# Minibinder variants against TsaE

The target is the tRNA threonylcarbamoyladenosine biosynthesis protein TsaE from Pseudomonadota.

Target sequence: MLFSLKDESETVALGKKIAAAIKGGEIIYLSGELGAGKTTFVRGFLNALGHSGNVKSPTYTLVEPYSIDDKNIYHFDLYRINDPEELEAMGIRDYCDGESVCLYEWPEQGKEVLPDADIIISLSHKGSGREANIQPNSAKGEQVLSQISA

Starting binder sequence: RNELLDSFRNRLSFLQSQYRKGLLTEKLRTPARYQGRRMKRLIKAEGDPEVLAEFERLAVIMEAVIRAR

The two are predicted to dock like this:
């Protein structure tokens, strides 16, 4: 499923669209080069769920937790991970408890350790804007995408 | 403003919220201890003694929250 994103506000809007379709417990991969809009997407996602504060990628800290109403959301950035054993030491799989939503920036850095995604989002530069490719990777991911059909 | 301290403050607030809700379990405590050790290493590497002193003050509070039952 392809989305053309004219500017940053459209990347935010896409994040809000996905947030409106989730049920809870989804594992979401966010791939793309630096500046492709991964954190902008996460900001839109968290804003739609009710978060009103700053949203920065946890590049140094690896994970930033959010408690919004009765939901926990975990925002990861694995850019600086060189050794997958570090992810095991931090208990990366314990965050994915079937009820909490996990958003992974740079998921390729943890490919053999991370839980399988429900939804894979690839952001790329396209002309003066961006493009998002959103693919389901599970039955849960297919349910989410069925609600946002382009 | 120090981004590492801000992130550590946010984690403290998150764990306090989970404790108040009765949701602070070992699945949250163990990763929090790991993250605290990682944050200490990162802050020491920056080499700012005022930032390290503030981190140490917050870390005492964090340990108390983690140990609460």
């Amino acid at each position: 499923m392809l989305f053309s994103l004219k500017d940053e506000s459209e990347t935010v809007a896409l994040g809000k669209k996905i947030a409106a379709a989730i049920k809870g417990g989804e594992i979401i991969y966010l791939s793309g080069e630096l500046g492709a809009g991964k954190t902008t997407f996460v900001r839109g996602f968290l804003n739609a769920l009710g978060h009103s504060g700053n949203v920065k990628s946890p590049t140094y800290t690896l994970v930033e937790p959010y408690s919004i109403d009765d939901k926990n959301i975990y925002h990861f950035d694995l850019y600086r991970i060189n050794d997958p054993e570090e992810l095991e030491a931090m208990g990366i799989r314990d965050y994915c408890d079937g009820e909490s939503v996990c958003l992974y920036e740079w998921p390729e850095q943890g490919k053999e350790v991370l839980p399988d995604a429900d939804i894979i989002i690839s952001l790329s530069h396209k002309g003066s804007g961006r493009e998002a490719n959103i693919q389901p990777n599970s039955a849960k991911g297919e349910q989410v995408l069925s609600q946002i059909s382009a | 403003r120090n981004e590492l301290l801000d992130s550590f403050r946010n984690r403290l607030s998150f764990l306090q919220s989970q404790y108040r809700k009765g949701l602070l379990t070992e699945k949250l405590r163990t990763p929090a201890r790991y993250q605290g050790r990682r944050m200490k290493r990162l802050i020491k590497a920056e080499g700012d003694p005022e930032v390290l002193a503030e981190f140490e003050r917050l870390a005492v509070i964090m340990e108390a929250v983690i140990r609460a039952r």

Every structure and every effect on binding described here is computed, and none has been measured.

## Polar contacts along the helices

What does R38F do in binder helix 2? Predicted affinity decreases. The arginine hydrogen-bonds to the backbone of target Y60, rests against L62 and forms a salt bridge with E86. Phenylalanine can supply neither polar interaction, which may be why the variant has no reliable placement. The starting design remains the incumbent, the best so far and the basis for the next variant.

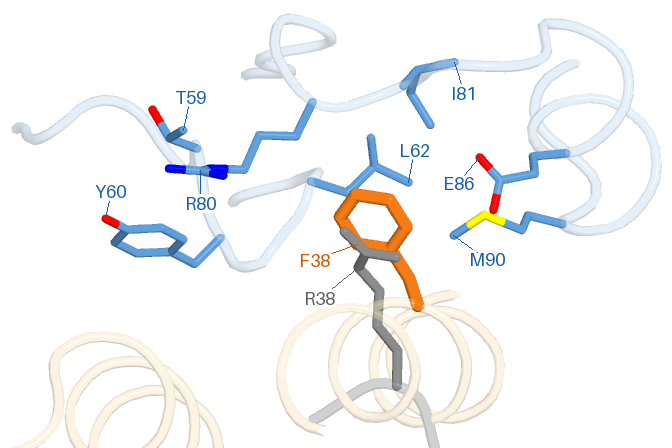
R38F near target Y60, L62 and E86, with the old side chain gray, the new one orange and target residues blue. The close-ups each come from a single predicted structure, whose polar contacts are dashed; the text goes by what most predictions agree on, which may be fewer bonds.

How does N10M fare in helix 1? It ranks worse. Binder N10 hydrogen-bonds to target E64, whereas the methionine variant has an uncertain pose. The likely cost is the amide, a hydrogen-bond donor well suited to a carboxylate.

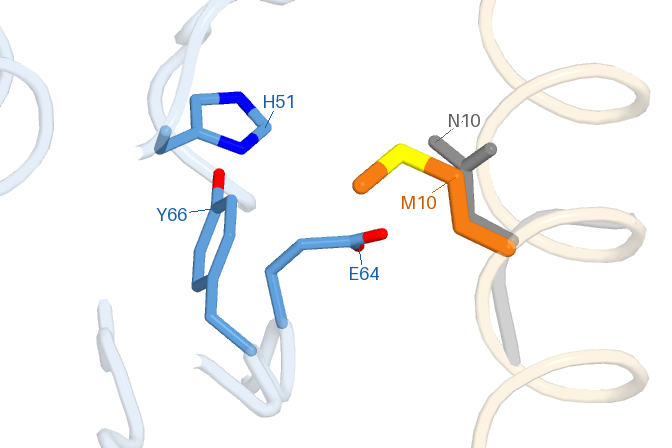
N10M beside target H51, E64 and Y66.

What about Q18M, further along that helix? The result is a predicted loss. Binder Q18 hydrogen-bonds to target S67 and N72. Methionine has similar reach but probably cannot satisfy these polar partners, and no dependable pose emerges.

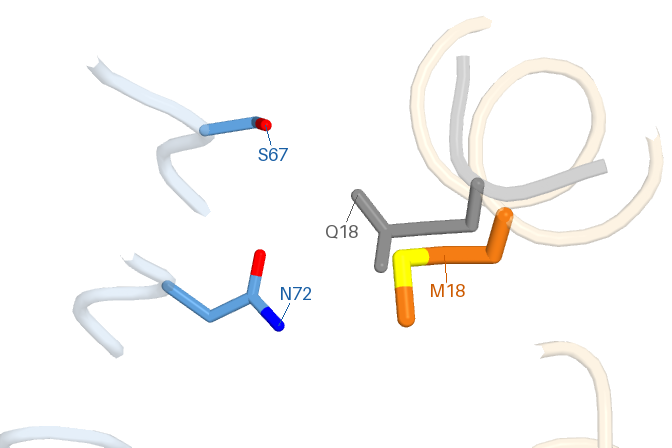
Q18M with target S67 and N72.

## The margins and the connecting loop

What happens with L15A in helix 1 and R37E in helix 2? Predicted affinity is essentially unchanged, and the incumbent stays. Neither position makes lasting contact with the target before or after mutation, which plausibly explains why a smaller side chain and a reversed charge are tolerated together.

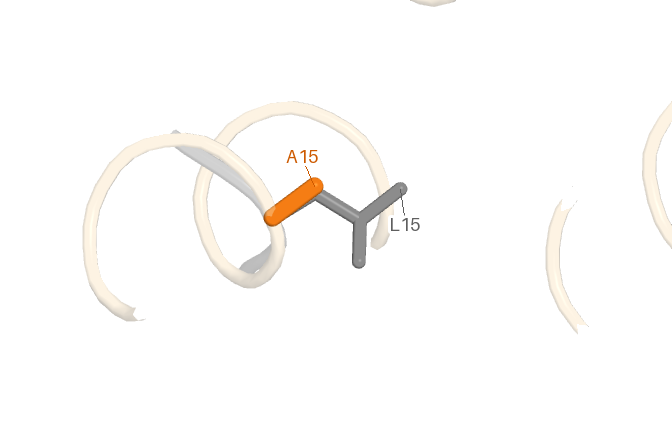
L15A, with no target residue near enough to draw.

How do L23K in the loop and L28K in helix 2 compare with the incumbent? Predicted affinity increases, and both are carried forward. Binder L23 has no persistent partner, but K23 hydrogen-bonds to the backbone of target D70. Binder L28 grazes target Y74, and K28 only brushes N72 and Y74. Lysines may suit this polar, acidic margin better than leucines, though their separate contributions are unknown.

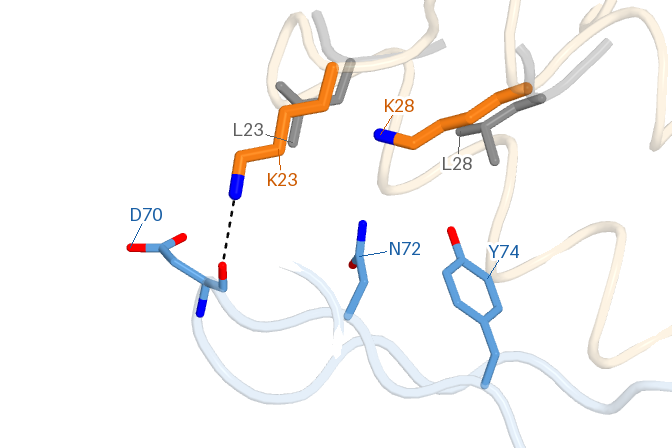
L23K and L28K near target D70, N72 and Y74.

## The binding faces of both helices

What follows from E3D and L4R at the start of helix 1? Predicted affinity decreases sharply. In the incumbent, E3 forms a salt bridge with target K56, and L4 skims target T61. The variant cannot be placed with confidence. The shorter aspartate may miss the lysine, or the new arginine may repel it, but the pair does not separate these possibilities.

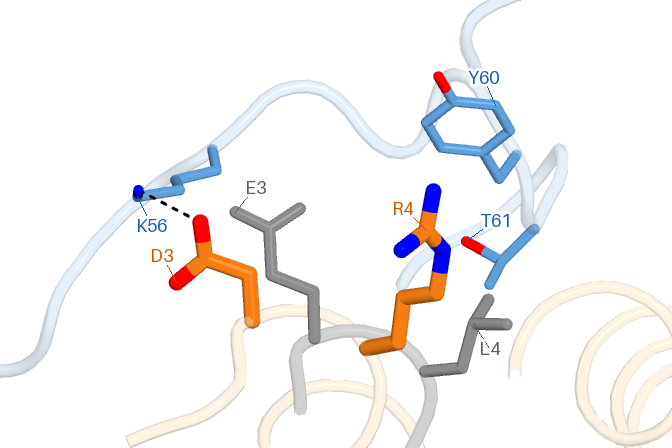
E3D and L4R with target K56, Y60 and T61.

Where does N10A with R38V rank? It ranks far worse, and its pose is unresolved. Alanine cannot make the hydrogen bond from binder N10 to target E64. Valine lacks the length and polar tip with which R38 lies against target L62 and bonds to the Y60 backbone. Weakening both helices at once may account for the size of the loss.

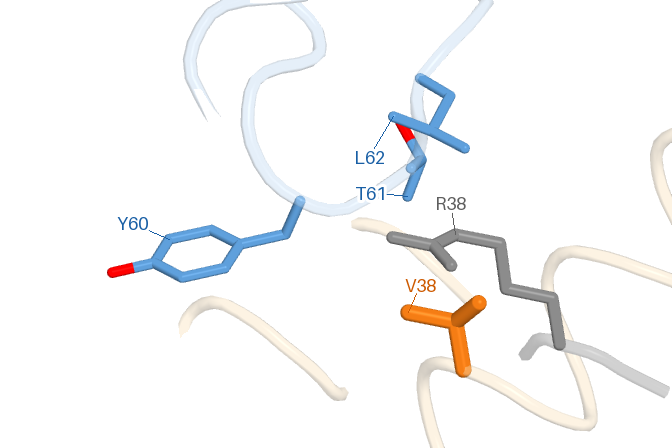
R38V beside target Y60, T61 and L62.

What is the effect of F14I, midway along helix 1? It brings a large predicted loss. The binder's phenylalanine nestles among target P65, Y66, S67, N72 and Y74, while the isoleucine variant finds no convincing placement. Both side chains are hydrophobic, so this patch seems to need the breadth of a flat ring.

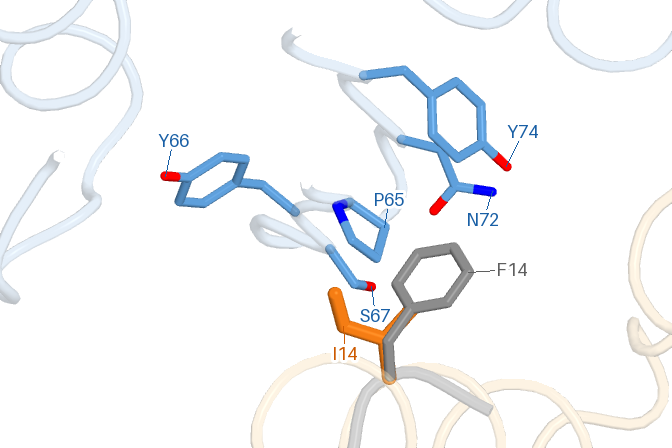
F14I laid onto the earlier design's pose, among target P65, Y66, S67, N72 and Y74.

And L42F, in helix 2? This variant ranks far worse. Leucine and phenylalanine both sit against target Y60. Elsewhere, binder K21 trades a hydrogen bond to the backbone of target D69 for a salt bridge with D70. These contacts do not explain so large a drop.

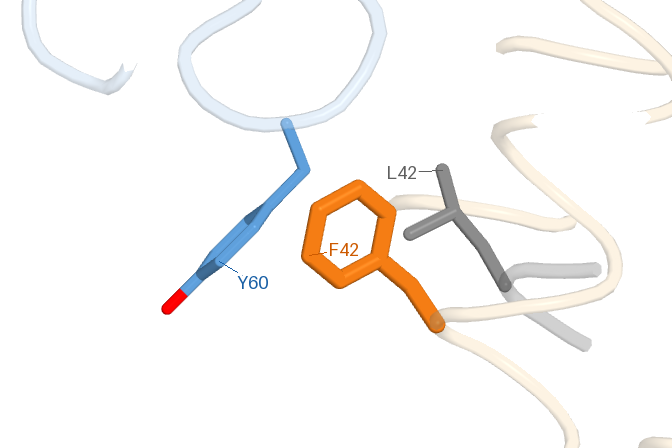
L42F next to target Y60.

What comes of combining Y34L and M39S in helix 2? Predicted affinity decreases steeply, and the pose becomes uncertain. In the incumbent, Y34 covers target A89 and M90, and M39 leans on target T61. Both replacements are smaller and probably give up packing, though neither can be blamed individually.

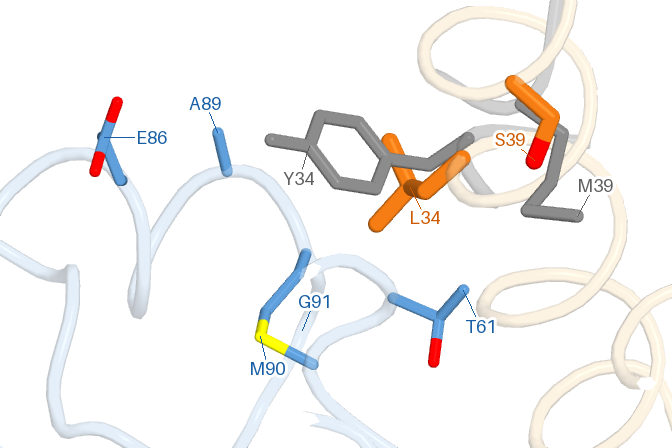
Y34L and M39S laid onto the earlier design's pose, near target T61, E86, A89 and M90.

How does helix 2 respond to P31E and L42E? The pair gives a predicted loss. Binder E31 keeps proline's packing against target Y95 and adds a hydrogen bond to it, but E42 only grazes target Y60, where leucine packs. Binder S17 gains a hydrogen bond to target S67 and K27 a salt bridge with target D94, while Q35 loses contact with target V63. Lost nonpolar packing may outweigh the added polar bonds.

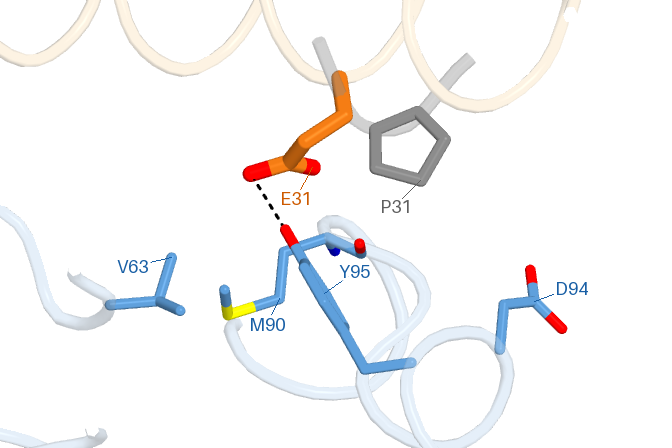
P31E with target V63, M90, D94 and Y95.

## Around the target's aspartates

What does T30R change, early in helix 2? It yields a large predicted gain and becomes the incumbent. Threonine has no regular partner there, whereas arginine reaches target D94 to form a salt bridge. Binder P31 now also packs against D94, and binder R11 swaps a hydrogen bond to the backbone of target V63 for one to Y95. Pairing a long, positive side chain with an available carboxylate is the likely source of the gain.

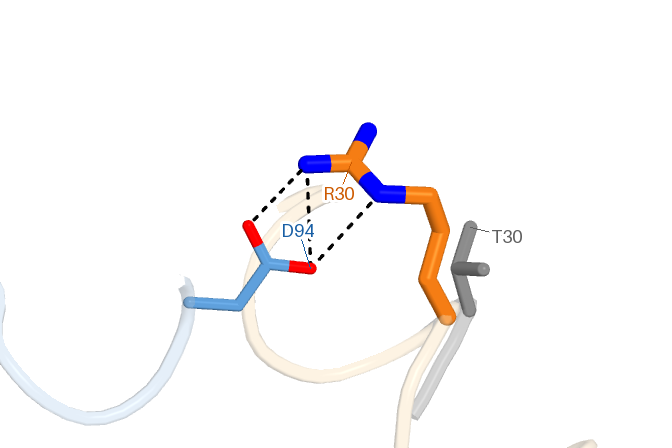
T30R beside target D94.

How does K21N fare at the end of helix 1? It ranks far worse. The lysine hydrogen-bonds to target S67, but asparagine makes only glancing contact with target D70, and binder P31 loses its packing against target D94. Asparagine is polar too, so the position appears to need lysine's length, its charge or both.

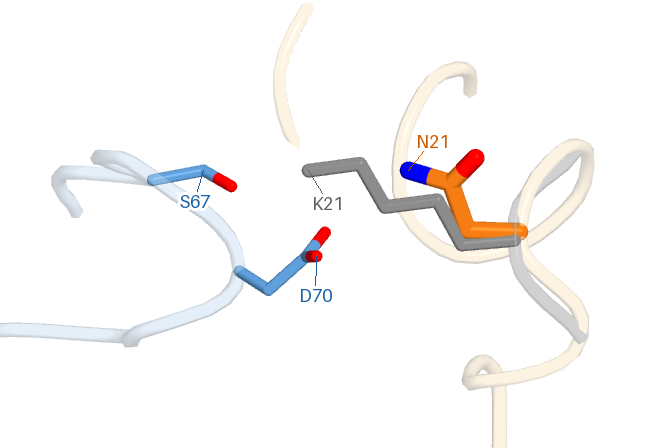
K21N with target S67 and D70.

What does K23R do in the loop? Predicted affinity stays about level, so K23 is retained. The lysine's hydrogen bond to the backbone of target D70 gives way to a salt bridge between arginine and the same residue. Either long, positive side chain seems to serve.

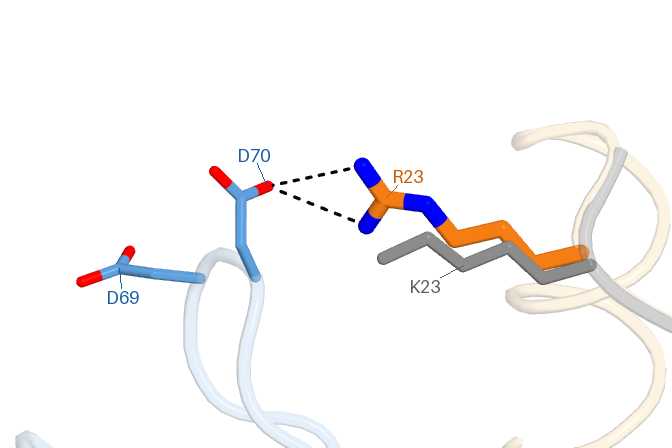
K23R near target D69 and D70.

## Around target T61 and back to the loop

What is the outcome of P31Q with Q35I in helix 2? The variant ranks about the same and is not kept. Binder Q31 retains proline's packing against target Y95 but not D94. At position 35, a hydrogen bond to the backbone of target T61 is replaced by packing against V63. Binder R11 gains a hydrogen bond to the target V63 backbone and a salt bridge with E64 but loses its bond to Y95, and binder R30 loses its bridge to target D94. These changes may roughly cancel.

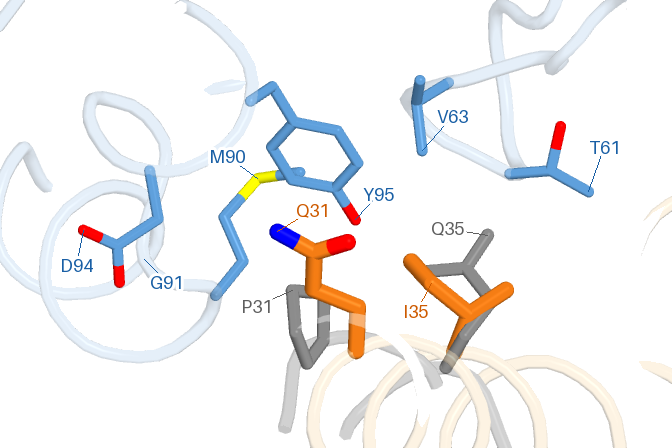
P31Q and Q35I among target T61, V63, D94 and Y95.

Where does S7H in helix 1 leave the design? It causes a large predicted loss. The binder's serine hydrogen-bonds to target E64, and with histidine no trustworthy pose is found. Histidine can also form hydrogen bonds, which suggests that its bulk or geometry is the problem.

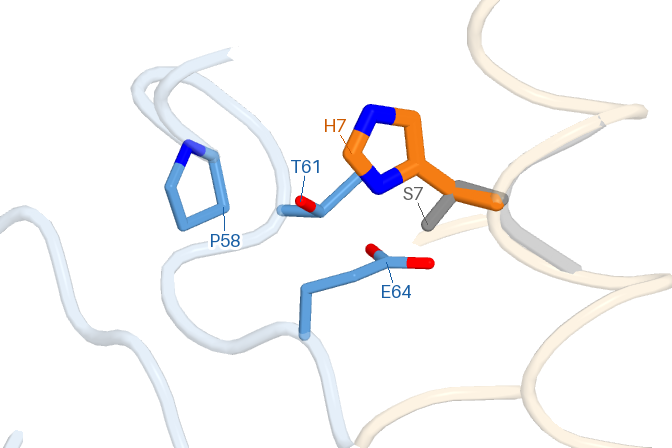
S7H laid onto the earlier design's pose, near target P58, T61 and E64.

What does R38V do by itself? Predicted affinity decreases greatly. Arginine's bond to the backbone of target Y60 and its packing against L62 dwindle to a faint touch on Y60, and binder P31 slips off target D94. Since phenylalanine also ranks worse here, the site probably calls for a long side chain with a hydrogen-bonding tip.

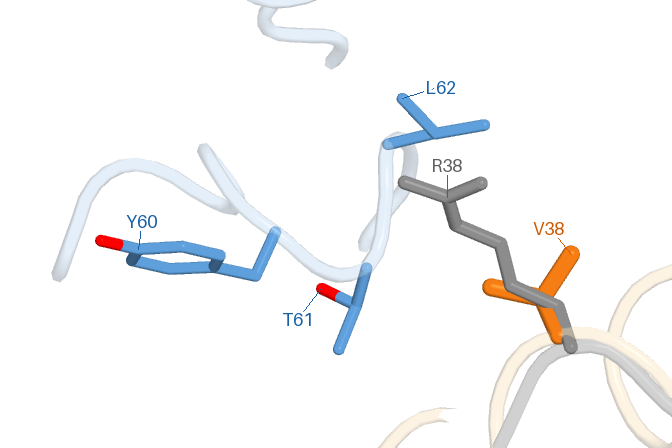
R38V with target Y60, T61 and L62.

What about the neighbouring mutation, M39I? It ranks better and becomes the incumbent. Isoleucine lies against target T61, as methionine does, and binder R11 gains packing against target Y95. The stiffer, branched side chain may seat the helices more snugly, although the unchanged local contact leaves the cause open.

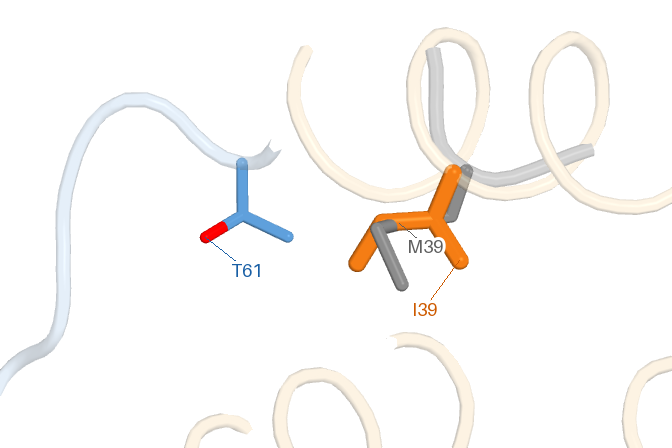
M39I next to target T61.

How does the loop take K23Y? The result is a large predicted loss. In this incumbent, K23 only brushes target D70, and tyrosine does the same, while binder R11 loses its packing against target Y95. The direct contacts explain little. Removing a positive charge near target D69 and D70 may matter, which would fit the tolerance for arginine.

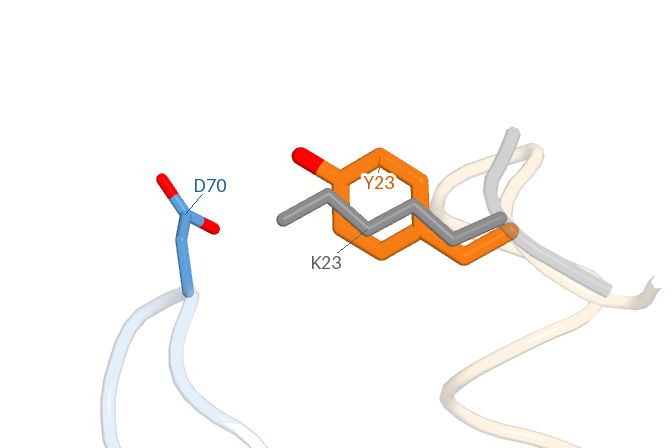
K23Y beside target D70.

## The whole interface

The best design carries L23K, L28K, T30R and M39I. It ranks far better than the start, and its interface is predicted with confidence.

Final binder sequence: RNELLDSFRNRLSFLQSQYRKGKLTEKKRRPARYQGRRIKRLIKAEGDPEVLAEFERLAVIMEAVIRAR

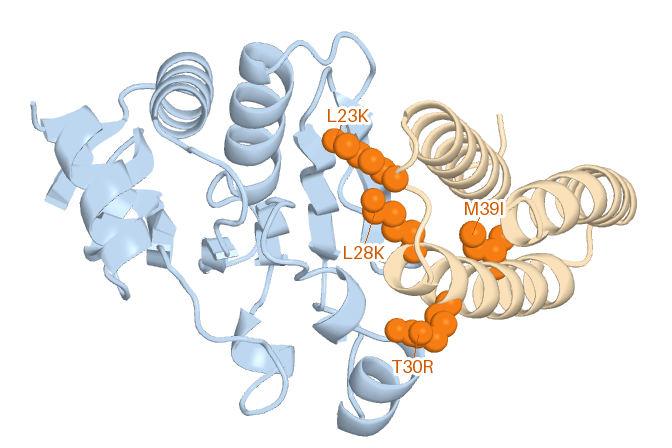
The final complex, with the target pale blue, the binder pale orange and side chains that differ from the start as orange spheres.

On binder helix 1, the predictions favor an aromatic ring at position 14, set against target P65, Y66, S67, N72 and Y74 and flanked by polar side chains of suitable length. Small S7 and the amide of N10 engage target E64, while Q18 and the long K21 engage target S67. Binder E3 pairs with target K56, though its contribution is not isolated.

On helix 2, they favor arginine at 30 for target D94 and at 38 for the target's Y60 backbone, L62 and E86. Aliphatic side chains suit positions 39 and 42, with isoleucine against target T61 and leucine against target Y60. Binder Y34 covers target A89 and M90 and seems worth keeping, on the evidence of a paired mutation. In the loop, lysine or arginine suits position 23, near target D70.

The predictions disfavor hydrophobic replacements at binder positions 10, 18 and 38, shorter side chains at 21 and 38, loss of the ring at 14, and rings at 7, 23 or 42. Added polar bonds do not guarantee a predicted gain, especially when existing contacts are lost in exchange.